The target is a cyanovirin-N domain-containing protein from the fungus Colletotrichum, possibly a single domain of it. Its site joins a loop bearing F77, K78 and F79 to strand residues C80, D81, T96, D97, G100 and K102, with loop residues S34, T35, S98 and T99 alongside.

Target sequence: MRMQISLSLVAAAAVQLVAAGDFSKTCNSMSYFSTTLSAKCTNTDYEPYDEDTDIDLTRCLANVGGQVVCRPGSPSFKFCDCGLAGDKKTLNCRCTDSTGTKKASSLNLDTCLSNSNGSLRC

The starting design is a helical minibinder of 63 residues: MTKEEMSKFSPETQALINKAYAEEWEEAKEQGGKKTYEQLQEAFREEILELIESGTFEAQFAN

Predicted starting complex, target first:
Amino acid sequence: MRMQISLSLVAAAAVQLVAAGDFSKTCNSMSYFSTTLSAKCTNTDYEPYDEDTDIDLTRCLANVGGQVVCRPGSPSFKFCDCGLAGDKKTLNCRCTDSTGTKKASSLNLDTCLSNSNGSLRC
Amino acid sequence: MTKEEMSKFSPETQALINKAYAEEWEEAKEQGGKKTYEQLQEAFREEILELIESGTFEAQFAN
């Protein structure tokens, strides 16, 4: 009996990707309102402690043809109505494209945000 | 948006609505769009009103 085993990046590889700059690894208590993500993120300057931090995602994201993407170099986060998913790190959005059509999209914020010693950054 | 609808908003929000329309107008022209300015405004009217109601609109356009 042949069993197809996908040996590419099993759960361990997904964990490795989460470890590479992912904010959710060292932040907790995530909440989202309007365009701002708030969290408590670990600061390790002298002794570890959790620091309250927020970030305005209008500085980080863009609406590209109705799709929310991470683009901190040239952000354009407009015409999007977003909410934080139950995993507290995925942003679910409905964004309007240039023709006025609403489209659903999602962005895993671990691919966009990092914790810089207690402060959220993109 | 009609004159009556616009008059219900603060002057600051009206300015942001007009900014949003102008930005979409410029994008539509770059993409070869054939809508009139009025048709473009109508295409985005409901979305703007929904974003204002949710408190998101000003955050997205004030910067």
């Amino acid at each position: 009996m042949r069993m197809q085993i996908s040996l590419s990046l099993v759960a361990a590889a997904a964990v490795q990707l989460v470890a590479a700059g992912d904010f959710s690894k060292t932040c907790n208590s995530m909440s989202y309102f309007s365009t701002t993500l708030s969290a408590k993120c670990t600061n390790t300057d002298y002794e570890p402690y959790d620091e309250d931090t927020d970030i305005d995602l209008t500085r980080c994201l863009a609406n590209v043809g109705g799709q929310v993407v991470c683009r901190p170099g040239s952000p354009s986060f407009k015409f999007c109505d977003c909410g934080l998913a139950g995993d507290k790190k995925t942003l679910n959005c409905r964004c309007t494209d240039s023709t006025g059509t609403k489209k659903a999209s999602s962005l895993n914020l671990d691919t966009c945000l990092s914790n810089s010693n207690g402060s959220l950054r993109c | 948006m009609t004159k009556e609808e616009m008059s219900k908003f603060s002057p600051e929000t009206q300015a942001l609505i007009n900014k949003a329309y102008a930005e979409e107008w410029e994008e539509a022209k770059e993409q070869g769009g054939k809508k009139t300015y009025e048709q473009l405004q109508e295409a985005f009217r409901e979305e703007i009103l929904e974003l204002i109601e949710s408190g998101t609109f000003e955050a997205q356009f004030a910067n």

Each round makes substitutions in the binder and compares the result with the parent, the best design so far. All structures and changes in binding are predictions, with nothing measured.

## Round 1: E27D and Q31D

In helix 2, E27 packs against the target's S98 and Q31 hydrogen-bonds to it. With aspartate at both, computed binding is about the same. D31 keeps the hydrogen bond and D27 pairs with the target's K78, apparently an even trade. The parent stays.

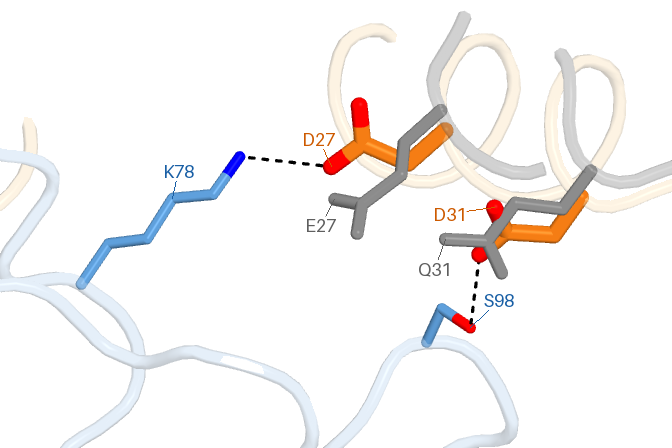
E27D and Q31D, with old side chains gray, new ones orange, and target residues K78 and S98 blue. Throughout, dashed lines are the polar contacts of just the one model drawn; the text follows the consensus of the predictions, so the two can differ.

## Round 2: G33I and E47S

G33, in a loop, has no steady target contact. E47, in helix 3, lies against the target's F79, T96 and K102 and hydrogen-bonds to T96. The variant is predicted to bind far better and becomes the parent.

I33 only grazes S98. S47 retains the F79 and T96 contacts, while the binder's E46 takes up a salt bridge with K102. A compact hydroxyl may suit this spot, though either substitution could be responsible.

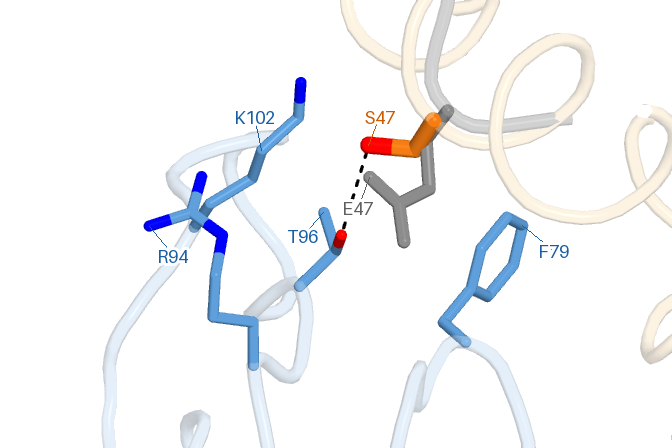
E47S beside target residues F79, R94, T96 and K102.

## Round 3: S47G and Q60R

S47 touches the target's F79 and T96. Q60, in helix 4, packs against T35, F77 and K78 and hydrogen-bonds to the backbone of F79 and C80. The pair is expected to hurt greatly and is dropped. No reliable pose emerges. Glycine lacks the hydroxyl, and arginine may fit poorly where an amide meets the target's backbone.

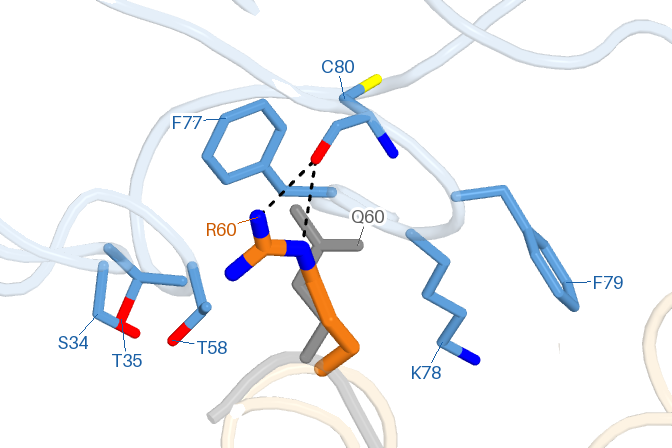
Q60R near target residues T35, F77, K78, F79 and C80.

## Round 4: I33P and A43F

I33 brushes the target's S98, and A43 in helix 3 brushes T99 and G100. Computed binding goes down, so the parent stands. P33 makes no steady contact. F43 packs against T99 and G100, but the binder loses its Q31 hydrogen bond and contacts from F44 and S47, suggesting that the added ring or the proline displaces neighbors.

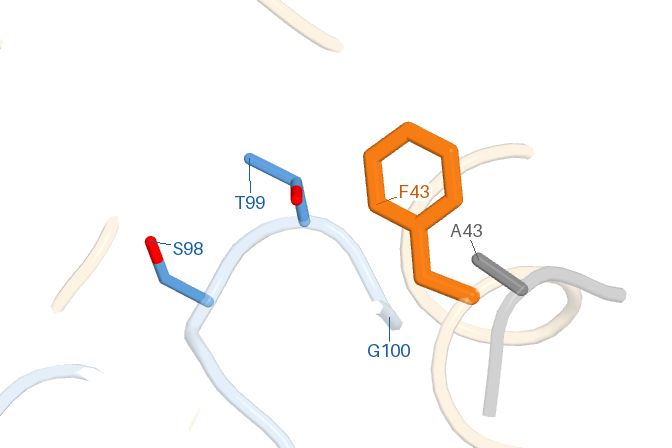
A43F with target residues S98, T99 and G100.

## Round 5: E24F and F61Y

E24 in helix 2 forms a salt bridge with the target's K78 and touches F79, while F61 in helix 4 rests on both. The variant is inferior by the score and is set aside. F24 still touches F79, and Y61 keeps both contacts. Bulk at 24 or a hydroxyl at 61 may be unwelcome, but the two cannot be separated.

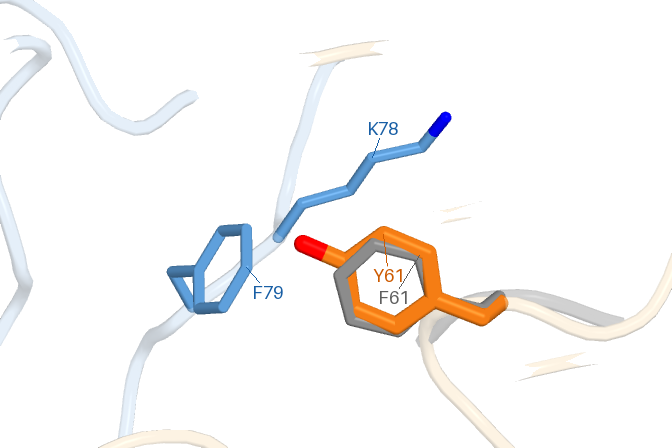
F61Y against target residues K78 and F79.

## Round 6: I48L

I48 in helix 3 packs against the target's F79. Leucine is predicted to bind far worse and is not kept. L48 still reaches F79, and only the binder's Q60 contact with F77 disappears. That hardly explains so large a drop, although the position of the side chain's branch may matter to the fit.

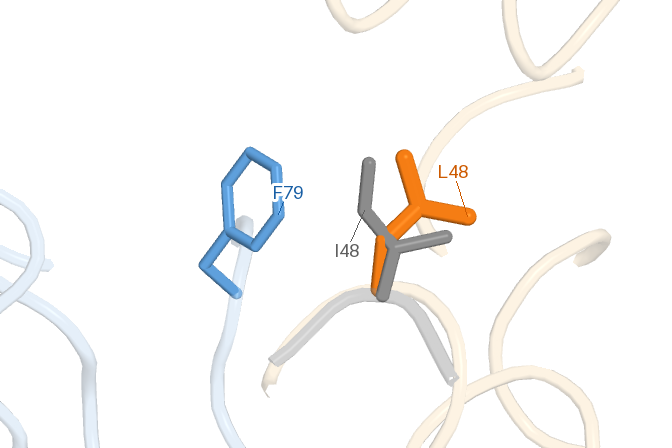
I48L next to the target's F79.

## Round 7: E27I and S47N

In this parent, E27 forms a salt bridge with the target's K78, and S47 contacts F79 and T96. The substitutions are expected to reduce affinity and are discarded.

I27 merely skims S98. N47 hydrogen-bonds to T96 and the G100 backbone and touches K102, but leaves F79. The binder's E24 and E46 also lose their salt bridges, so the new hydrogen bond probably fails to repay the combined losses.

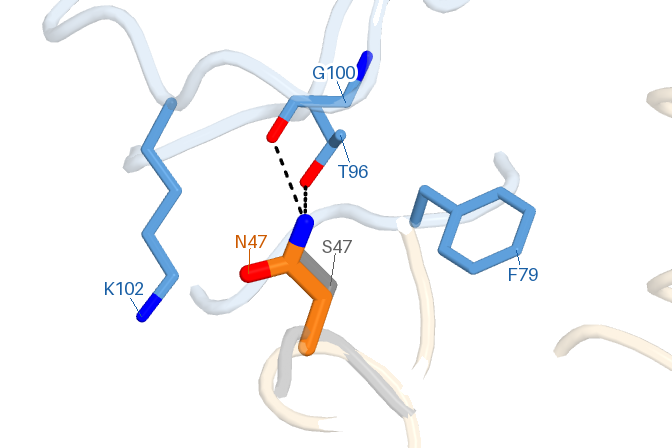
S47N among target residues F79, T96, G100 and K102.

## Round 8: S47K and L51I

S47 sits against the target's F79 and T96, and L51, a turn further along helix 3, against F79 and D81. Computed binding falls sharply, leaving the parent in place. The complex has no dependable pose. Lysine could be repelled by the target's K102, or isoleucine could disturb the packing around F79.

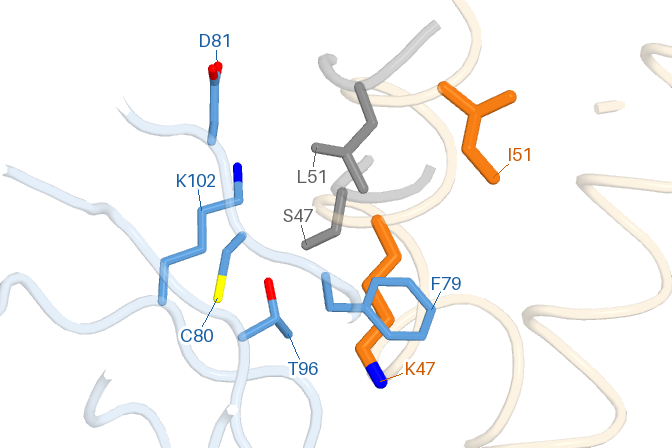
S47K and L51I laid onto the parent's pose, with target residues F79, D81, T96 and K102.

## Round 9: A22S and S54K

A22 in helix 2 has no steady target contact, and S54 in helix 3 just reaches the target's D81. This pair is expected to enhance affinity, and both are carried forward.

S22 remains out of contact, whereas K54 packs against D81 and forms a salt bridge with it, the likelier source of the gain. The hydrogen bond to the target's S34 passes from the binder's G55 to T56.

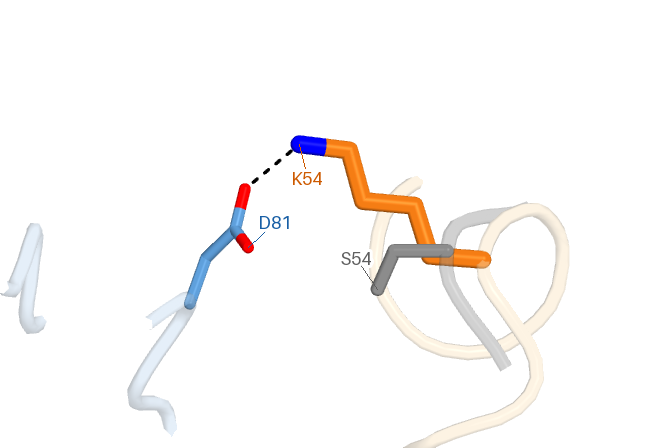
S54K beside the target's D81.

## Round 10: A20F and K54N

A20 in helix 2 lightly touches the target's F79, and K54 pairs with D81. The variant is far inferior by the score, and the parent is retained.

N54 offers D81 only a neutral hydrogen bond. F20 packs against F79, but the binder's E23, E24 and Q31 each lose a contact. Both the missing charge and crowding along helix 2 are plausible causes.

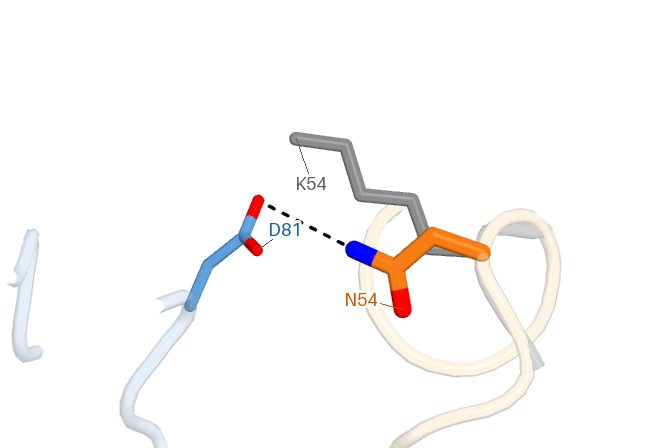
K54N beside the target's D81.

## Round 11: E23Q and L40V

E23 in helix 2 forms a salt bridge with the target's K78, and L40 in helix 3 grazes S98. Computed binding goes up, making this the new parent.

Q23 scarcely meets K78, and V40 has no steady contact. The binder's K35 gains a hydrogen bond to the S98 backbone and F44 reaches D97, while Q31, I33 and F44 give up other contacts. These exchanges do not clearly explain the gain.

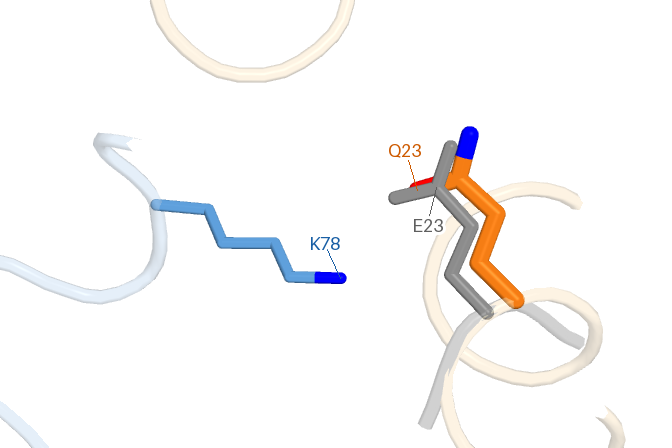
E23Q near the target's K78.

## Round 12: F44K and T56S

F44 in helix 3 spans the target's F79, T96, D97 and S98, while T56 in helix 4 touches and hydrogen-bonds to S34. A large loss of affinity is predicted, so neither change is kept. No trustworthy pose is found. Serine retains a hydroxyl, which makes replacing a broad ring with charged lysine the more likely cause.

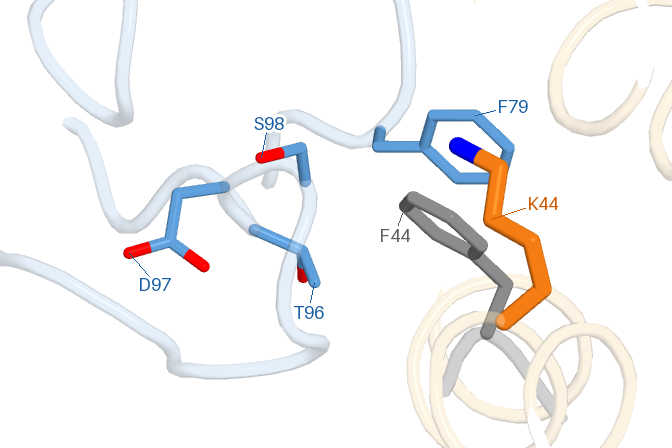
F44K laid onto the parent's pose, with target residues F79, T96, D97 and S98.

## Round 13: E50D and Q60G

E50 in helix 3 pairs with the target's K102. Q60 touches K78 and hydrogen-bonds to the backbone of F79 and C80. The variant is predicted to bind far worse and is abandoned. Its pose is too uncertain to read. Aspartate may fall short of K102, and glycine has no side chain to reach the target's backbone.

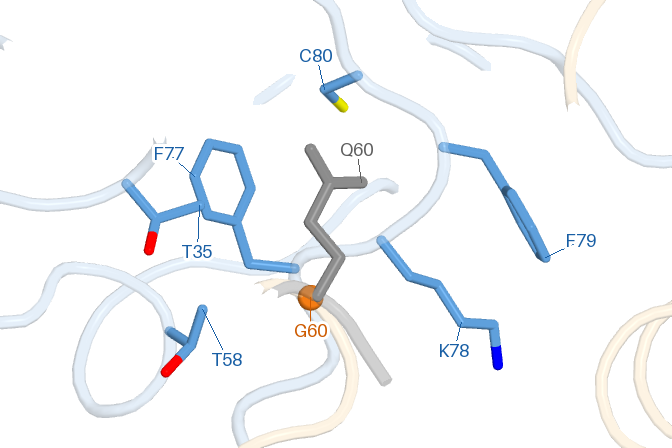
Q60G near target residues T35, F77, K78, F79 and C80.

## Round 14: E24A

E24 forms a salt bridge with the target's K78 and touches F79. Alanine is expected to help, and it enters the parent.

A24 keeps the F79 contact. Both E24 and E27 lose their pairing with K78, while the binder's Q23 settles against K78, and E27 and Q31 against S98. A small nonpolar group seems to suit the edge of F79 better than glutamate, consistent with bulky F24 bringing no gain in round 5.

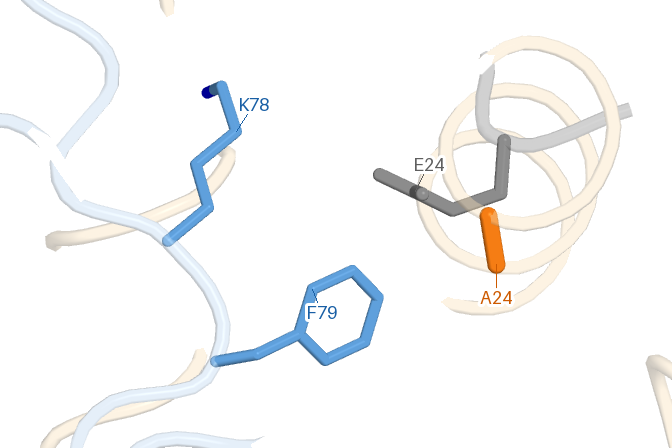
E24A with target residues K78 and F79.

## Round 15: F44Y and A59V

F44 covers the target's F79, T96, S98 and G100, and A59 in helix 4 rests on T35. Computed binding drops steeply, and the parent is unchanged. The variant cannot be placed with confidence. Both substitutions add bulk at existing contacts, and either may exceed the available room.

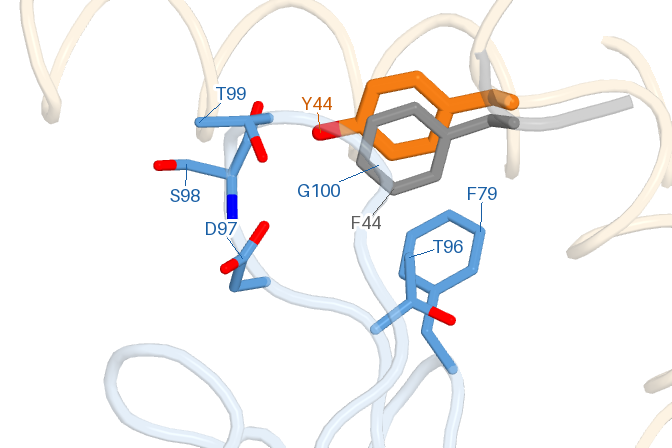
F44Y laid onto the parent's pose, with target residues F79, T96, S98 and G100.

## Round 16: F61I

F61 lies against the target's K78 and F79. Isoleucine is expected to reduce affinity greatly and is not adopted. I61 touches only F79, from which the binder's A24 and I48 withdraw, and the binder's K35 loses a hydrogen bond to the T99 backbone. The flat ring probably supports the whole cluster around F79.

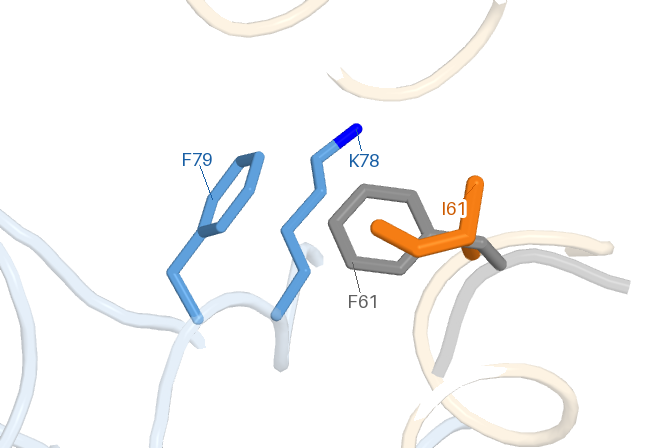
F61I against target residues K78 and F79.

## What the target wants

The best design comes from round 14 and carries A22S, E23Q, E24A, G33I, L40V, E47S and S54K. It has a confidently modelled interface and is predicted to bind far better than the start.

Final sequence: MTKEEMSKFSPETQALINKAYSQAWEEAKEQGIKKTYEQVQEAFRESILELIEKGTFEAQFAN

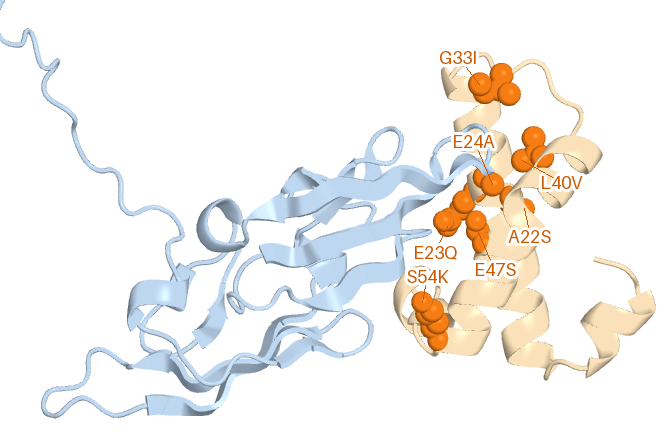
The final complex, with the target pale blue, the binder pale orange and side chains that differ from the start as orange spheres.

The predictions favor a closely fitted nonpolar surround for the target's F79, made of the binder's A20, A24, F44, I48, L51 and F61. Single substitutions give the firmest evidence: alanine over glutamate at 24, isoleucine over leucine at 48, and phenylalanine over isoleucine at 61.

Around this core, the favored polar groups rest on paired substitutions or modelled contacts alone. They are a small hydroxyl at 47 for the target's T96, glutamine at 60 for the backbone of F79 and C80, lysine at 54 for D81, glutamates at 46 and 50 for K102, and threonine at 56 for S34. Salt bridges to the target's K78 appear dispensable.

The predictions argue against replacing F44 or Q60, adding large rings at 20, 24 or 43, or assuming that a chemically similar side chain will fit beside the target's F79.